This work concerns the anti-anti-sigma factor from Amycolatopsis and a 74-residue minibinder modelled against it.

Target sequence: MTVHPKAAPPGPGRAARVATRIGAGTVTVSVSGRLDQAGDAAVAEHLAEARRLCWGLLTVDLTGCEGLGEAALTAVREAGENAAAEGFRLSVAAGGPGIRAALDALSVRHTPAPATAGTPGVAVRVCVSRDCERRGDTAHPRHSYPFAEPGRPGQRLPSAV

Starting binder sequence: GDELRKKVDEIFEENRGKDLSPEDEAKFVAEIMREFFRLSAGFSTAERRKALREIFSEMLKFLGADDILVEFSN

No laboratory affinity measurements lie behind the binding outcomes described here; like the structures, they are computed predictions.

### Round 1: N74D

The edit replaced Asn74, the binder's last residue, with aspartate, and the predicted effect was neutral. Asn74 sits just past the binder's only strand, where its backbone hydrogen-bonded with the backbone of target Val18 and it also hydrogen-bonded to target His46. Asp74 kept both interactions. It also brought a negative charge close to target Glu45, a mild drawback that may have offset a new hydrogen bond from binder Asp66 to the backbone of target Val122. The working design stayed as it was.

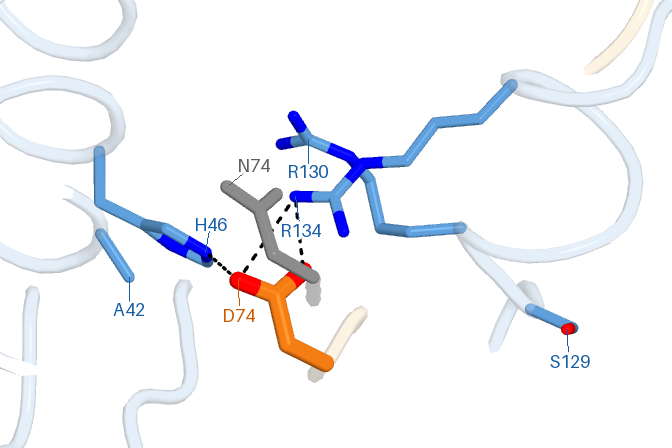
Close-up of N74D, with the old side chain in gray, the new one in orange and target residues, including His46 and Ala42, in blue. Dashes in these pictures mark polar contacts in a single prediction; some don't hold up in repeat predictions, and the text doesn't count them.

### Round 2: S44Y/R53Q

This pair put tyrosine at Ser44, in the loop before the binder's third helix, and glutamine at Arg53, within that helix. It brought a large predicted loss, and the model no longer settled on a docked arrangement it could trust. Before the change, Ser44 made only slight contact with target Arg52, while Arg53 lay against target Trp55. Tyrosine is far bulkier than serine, and glutamine lacks arginine's charge, so either edit could plausibly have done the harm. The pair alone cannot say which, and neither was kept.

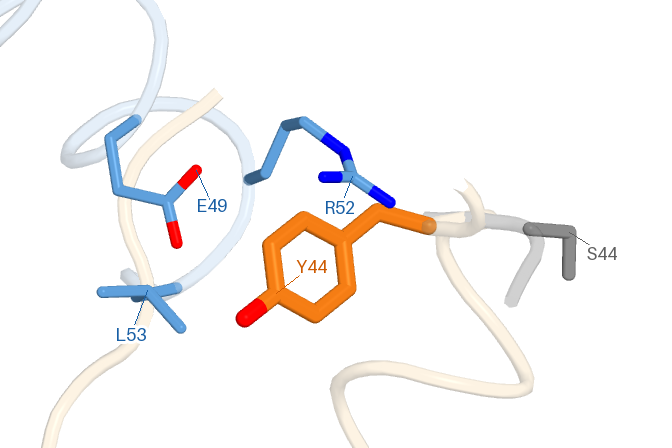
Close-up of S44Y, the variant laid onto the earlier design's pose, with target Glu49, Arg52 and Leu53 drawn.

### Round 3: R53T

With threonine alone at position 53, the design scored below the working design. Arg53 had rested against target Trp55; Thr53 only grazed it. The likely reason is size, since threonine is too short to cover much of a tryptophan. Neighbors partly made up for this: binder Arg49 now packed on Trp55, and the backbone of binder Ala41 hydrogen-bonded to target Arg52. Binder Phe56, however, lost its contact with target Ala24. The edit was dropped.

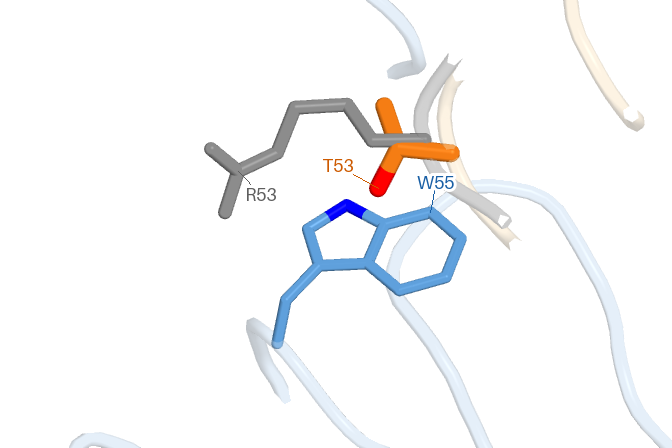
Close-up of R53T, with target Trp55 drawn.

### Round 4: R53K

Lysine at the same position left the prediction essentially level with the working design. Lys53 packed on target Trp55 just as Arg53 had. Lysine shares arginine's length and positive charge, which probably explains why the swap cost nothing, where the short, neutral threonine had lost ground. With no gain to justify a change, Arg53 remained.

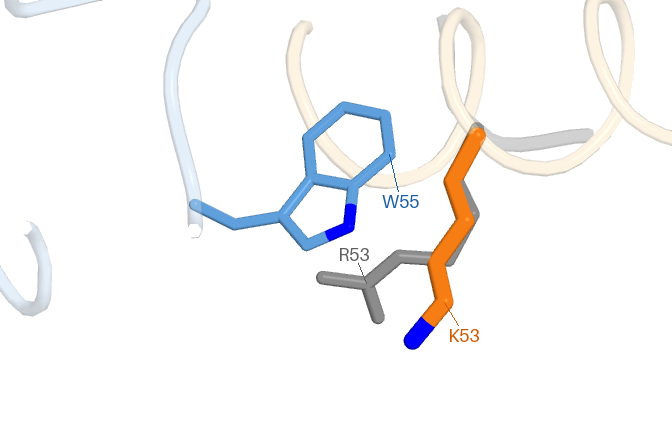
Close-up of R53K, with target Trp55 drawn.

### Round 5: L69A

Trimming Leu69 to alanine, in the middle of the binder's strand, had a strongly negative predicted effect, and no trustworthy docked arrangement came out of the model. Leu69 had done two jobs: its side chain packed on target Arg21, and its backbone paired with that of target Val124. Alanine can still offer a backbone, but its side chain is a single methyl group, so the loss of cover over Arg21 is a reasonable suspect. Leu69 stayed.

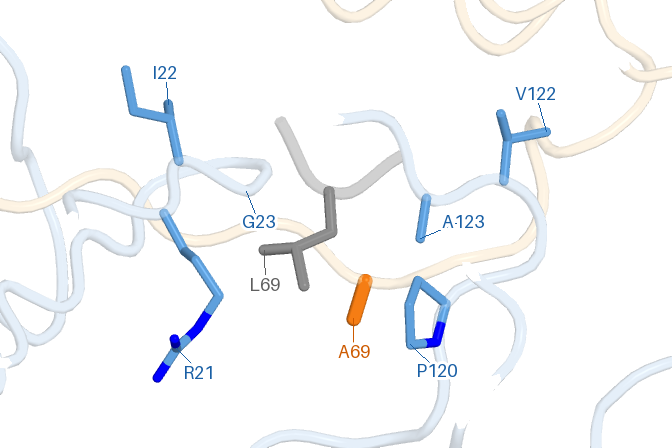
Close-up of L69A, the variant laid onto the earlier design's pose, with target Arg21, Ile22 and Val122 among the residues drawn.

### Round 6: F62E/E71R

Here two edits came together: glutamate for Phe62, late in the third helix, and arginine for Glu71, on the strand. The result scored far below the working design, again without a dependable pose. Phe62 had made only marginal contact with target Arg156. Glu71 was much more engaged, packing on target Ala19 and Arg21 and pairing through its backbone with target Val126. Arginine there would set a positive charge near Arg21, which may well have hurt, but the pair does not separate that from the change at position 62. Both edits were discarded.

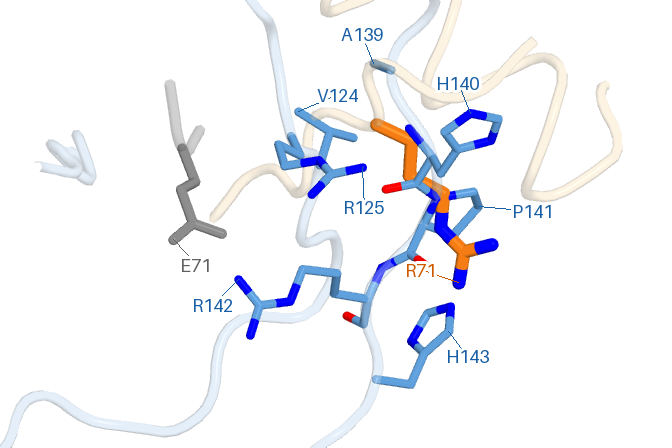
Close-up of E71R, the variant laid onto the earlier design's pose, with target Val124, Arg125 and His140 among the residues drawn.

### Round 7: V70Q

Swapping Val70 for glutamine, also on the strand, carried a large predicted loss, and the docked arrangement could no longer be relied on. Val70 had packed on target Val126 while its backbone hydrogen-bonded with that of target Ile22. Glutamine is polar and longer, so it was probably a poor partner for the greasy valine opposite. The working design kept Val70.

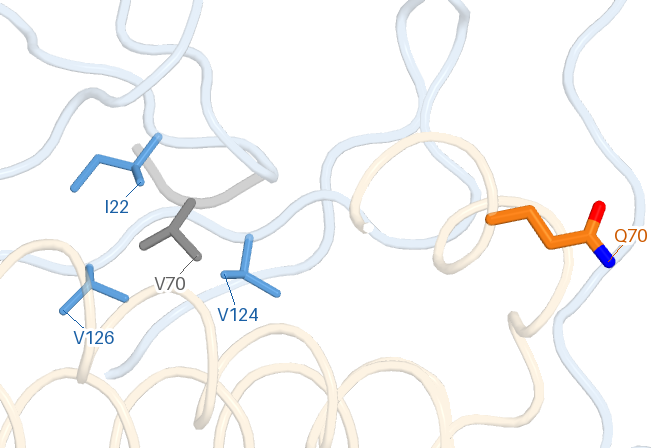
Close-up of V70Q, the variant laid onto the earlier design's pose, with target Ile22, Val124 and Val126 drawn.

### Round 8: L69T

Threonine at position 69 gave a predicted gain, and the edit became part of the working design. Thr69 still packed on target Arg21, and its backbone now paired with target Val126 as well as Val124. Elsewhere, binder Arg49 picked up contact with target Trp55, and binder Ser73 gained a backbone pairing with target Val128, while binder Phe72 gave up its packing on target Thr20 and His46. Threonine is smaller than leucine but larger than alanine, and it seems to keep enough side chain to cover Arg21.

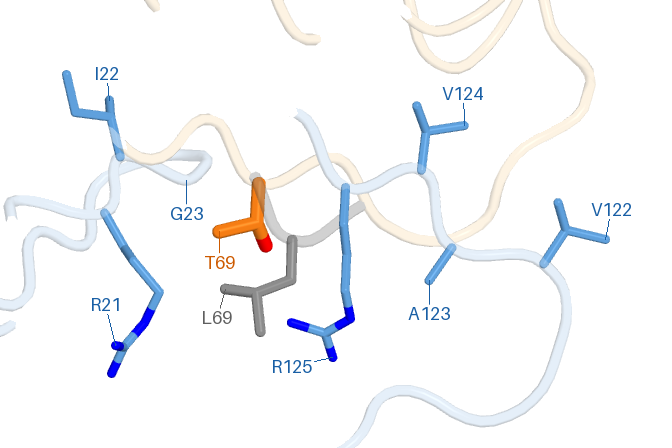
Close-up of L69T, with target Arg21, Val124 and Arg125 among the residues drawn.

### Round 9: F37L

Replacing Phe37, on the binder's second helix, with leucine also scored above the working design, and the edit was carried forward. In the working design Phe37 packed on target Ile22, Leu53 and Pro146; Leu37 held on to the first two and let go of the proline. Binder Ala26 gained contact with target Pro141, and the backbone of binder Ala41 hydrogen-bonded to target Arg52, whereas binder Phe72 lost target Tyr145 and Phe147. Leucine may simply be a better size for the Ile22 and Leu53 surface, though this mixed tally of contacts does not settle the matter.

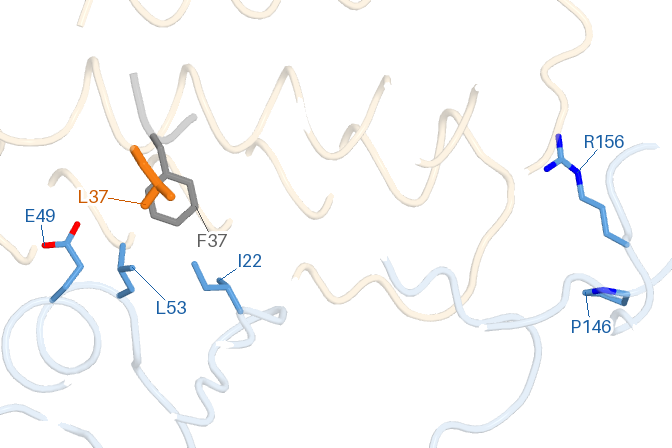
Close-up of F37L, with target Ile22, Leu53 and Pro146 among the residues drawn.

### Round 10: N74D

Aspartate at the binder's last position, now tried on the updated design, again made no real difference to the prediction. By this stage Asn74 was held only by its backbone pairing with target Val18. Asp74 kept that and added both a hydrogen bond and packing against target His46. An acid beside a histidine is reasonable chemistry, yet the extra contacts brought no predicted benefit, and they do not show why. Asn74 stayed.

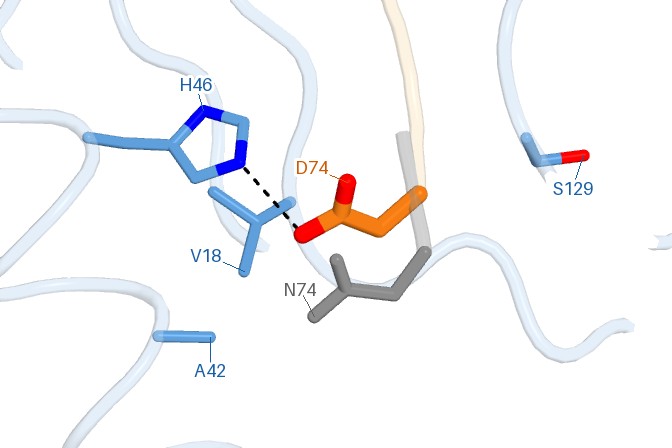
Close-up of N74D, with target Val18, Ala42, His46 and Ser129 drawn.

### Round 11: R48E

Reversing the charge at Arg48, on the third helix, led to a steep predicted loss, with no reliable pose. Arg48 had formed a salt bridge with target Glu49 and packed on target Leu53, while tolerating the nearby positive charge of target Arg52. Glutamate would trade the attraction to Glu49 for repulsion, the likeliest cause of the drop. The arginine was retained.

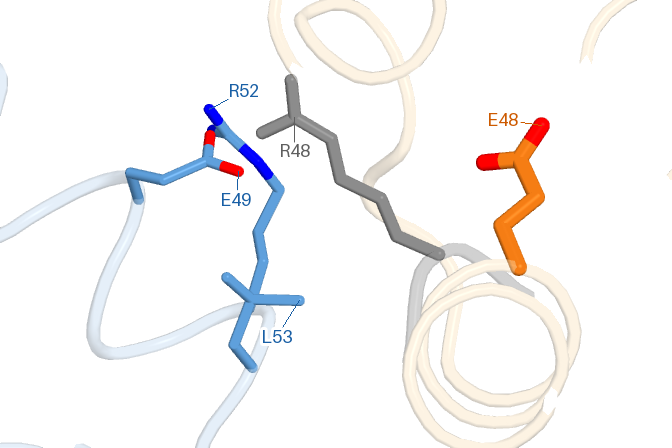
Close-up of R48E, with target Glu49, Arg52 and Leu53 drawn.

### Round 12: P22F

Phenylalanine in place of Pro22, at the start of the second helix, had a negative predicted effect. Pro22 had packed on target Pro141; the much larger Phe22 packed on target His143 instead. The strand gained backbone pairings, binder Thr69 with target Val122 and binder Glu71 with target Val124, but binder Leu37 lost its contact with target Leu53. One plausible reading is that the bulky ring disturbed the helix's fit. The edit went no further.

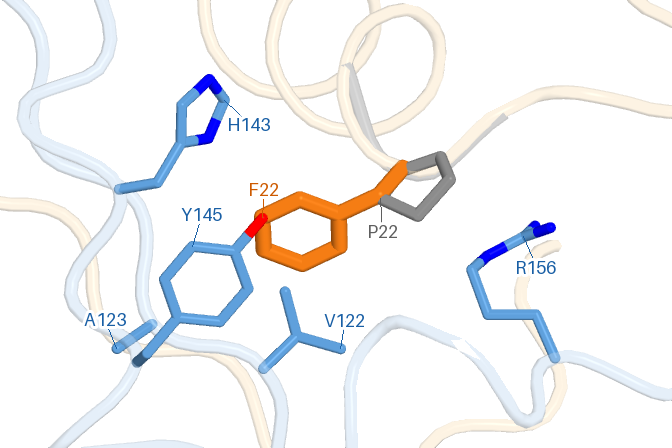
Close-up of P22F, the old binder laid onto the new pose, with target His143 and Tyr145 among the residues drawn.

### Round 13: R48I/E71A

This round removed two charges at once, with isoleucine for Arg48 and alanine for Glu71, and the design fell far below the working one. Arg48 gave up its salt bridge with target Glu49 and its packing on Leu53, leaving Ile48 against target Arg52. Glu71 had been making a salt bridge with target Arg21, packing on Ala19 and pairing with the backbones of Val126 and Val128; Ala71 merely packed on Arg21. The binder also shifted, and Leu37 came away from target Leu53. Losing two opposite-charge pairings probably mattered, but the shares cannot be divided. Both original residues stayed.

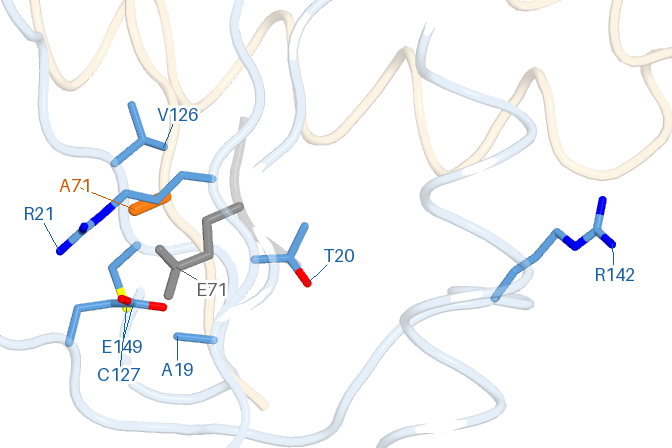
Close-up of E71A, with target Ala19, Arg21 and Val126 among the residues drawn.

### Round 14: L37V

Shortening Leu37 to valine produced a large predicted loss. Leucine had packed on target Ile22 and Leu53; Val37 touched neither, making only faint contact with target Phe147 after the binder moved. Valine is smaller than leucine by one carbon, and that may be enough to leave the greasy patch poorly filled. Leu37 was kept.

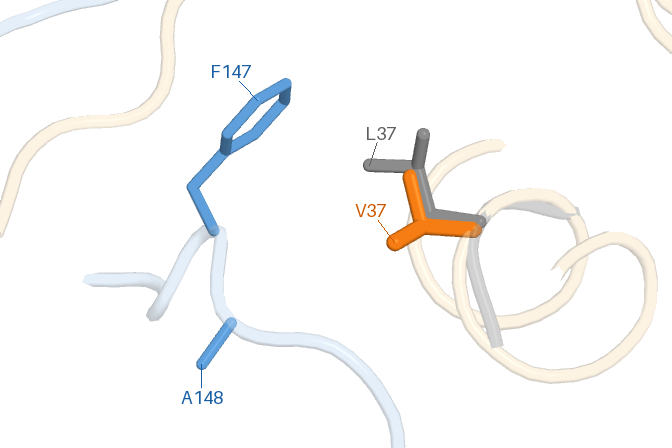
Close-up of L37V, the old binder laid onto the new pose, with target Phe147 and Ala148 drawn.

### Round 15: E25Q/I68Y

Glutamine for Glu25, on the second helix, was paired with tyrosine for Ile68, on the strand, and together they scored below the working design. Position 25 had no lasting target contact before or after. Ile68 had lightly touched target Ile22, Gly23, Ala24 and Val124, whereas Tyr68 packed on Val122 and the binder shifted, losing Ala26's contact with target Pro141. Tyrosine's bulk is a plausible cause, though the pairing leaves some doubt. Neither edit was adopted.

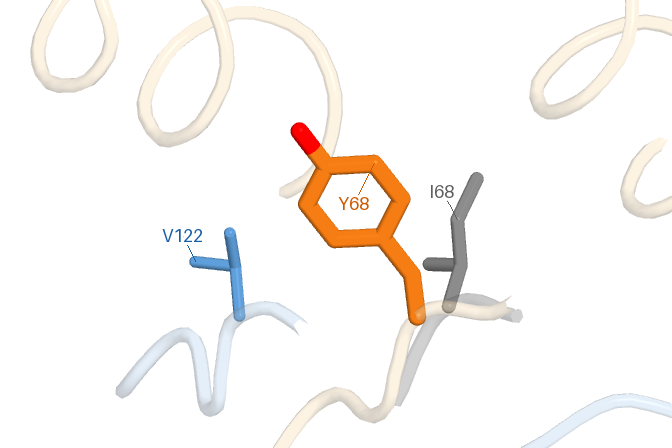
Close-up of I68Y, the old binder laid onto the new pose, with target Val122 drawn.

### Round 16: E23Y/K27A

Two more edits on the second helix, tyrosine for Glu23 and alanine for Lys27, gave a predicted gain, and both entered the working design. Glu23 had scarcely met target Pro141; Tyr23 packed on target His140 and Pro150. Position 27 had no lasting target contact either way. An aromatic ring suits a histidine and a proline better than an acid does, so Tyr23 may have helped, but the two edits were never tested apart.

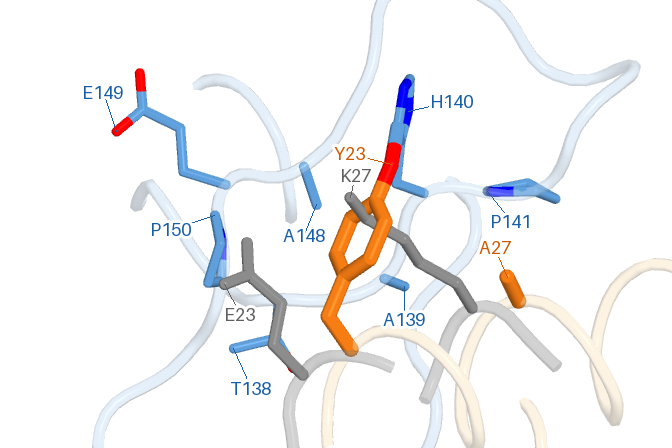
Close-up of E23Y/K27A, with target His140, Pro141 and Pro150 among the residues drawn.

### Round 17: T69Y

Tyrosine at position 69 cost the design some predicted binding. Tyr69 kept the packing on target Arg21 and added Gly23, but the binder shifted, and its backbone paired with target Val122 and Val124 rather than Val124 and Val126. The larger side chain may have forced that slip. Thr69 stayed.

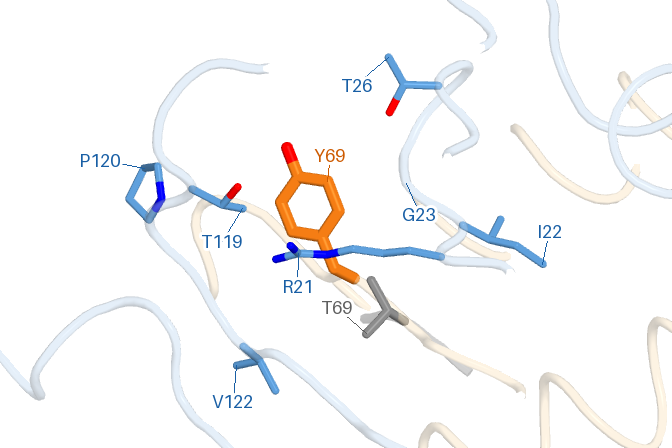
Close-up of T69Y, with target Arg21, Gly23 and Val122 among the residues drawn.

### Round 18: L52M

Methionine for Leu52, on the third helix, carried a heavy predicted loss. Leu52 had packed on both target Leu53 and Trp55, and Met52 kept only the tryptophan. Binder Thr45 also lost its hydrogen bond to target Arg52. Both side chains are greasy, so polarity is not the issue; the difference in shape may be, although the contacts hardly account for so large a drop. Leu52 remained.

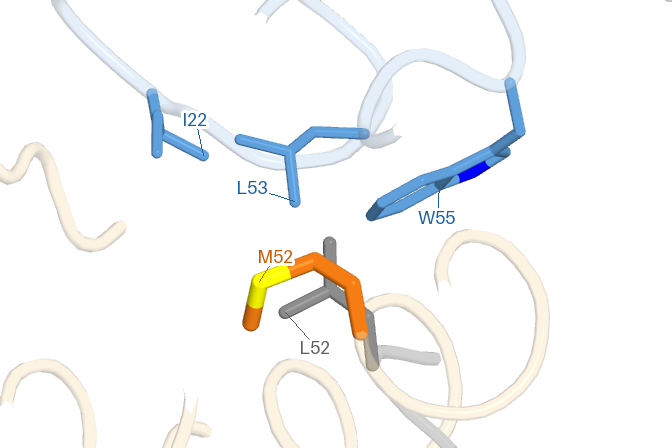
Close-up of L52M, with target Ile22, Leu53 and Trp55 drawn.

### Round 19: N74H

Histidine at the binder's final position had a strongly negative predicted effect. His74 kept the backbone pairing with target Val18 and added a hydrogen bond to target His46, but the binder moved. Ala26 and Val29 lost target Val126, and Asp66 lost Gly121, while Tyr23 gained Tyr145 and Val29 gained Val124. Histidine's larger ring may have prompted the shift, though the contacts do not make that certain. The edit was not kept.

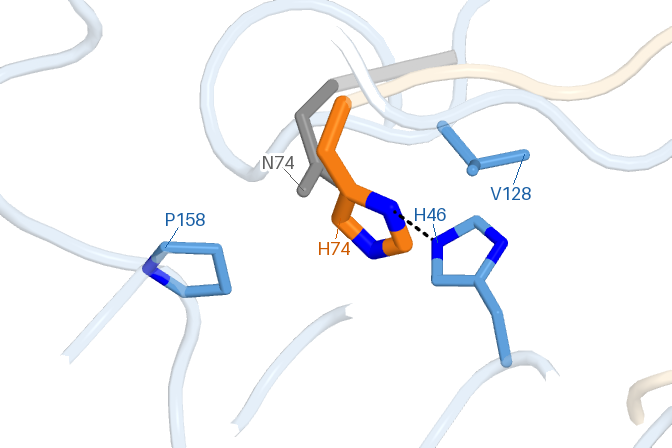
Close-up of N74H, the old binder laid onto the new pose, with target His46, Val128 and Pro158 drawn.

### The final design

The overall best was the working design left by round 16, carrying L69T, F37L and E23Y/K27A. It is predicted to bind far better than the starting design, in a pose the model holds with confidence.

Final binder sequence: GDELRKKVDEIFEENRGKDLSPYDEAAFVAEIMREFLRLSAGFSTAERRKALREIFSEMLKFLGADDITVEFSN

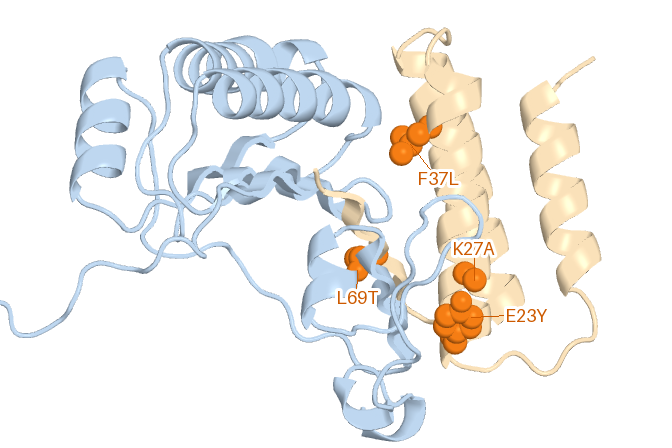
The whole final complex, with the target in pale blue, the binder in pale orange and the side chains that differ from the start as orange spheres.

### What this target wants from a binder

The predictions favor a binder that joins its strand to the target's strands and lays two helices over the neighboring greasy surface. On the strand, position 70 should stay small and greasy against target Val126, since glutamine there fared badly. Position 69 does best with threonine: leucine was workable, while alanine and tyrosine both lost ground. Glutamate at 71 pairs with target Arg21, and both replacements coincided with large losses, though always alongside another edit.

On the helices, leucine is favored at 37, facing target Ile22 and Leu53, over both phenylalanine and valine, and leucine at 52 over methionine. Position 48 calls for a positive charge to meet target Glu49; a negative one was heavily penalized. Position 53 wants a long, positively charged side chain across target Trp55, either arginine or lysine. Tyrosine at 23, near target His140 and Pro150, looks promising, but its benefit has not been separated from that of alanine at 27.

At the edges, proline at 22 is preferred to phenylalanine, and position 74 accepts asparagine or aspartate but not histidine. The broader caution is to avoid bulk that shifts the strand, polar groups against the valines and like charges beside Glu49. An added contact is no guarantee of a better prediction: several edits gained one and still fell behind.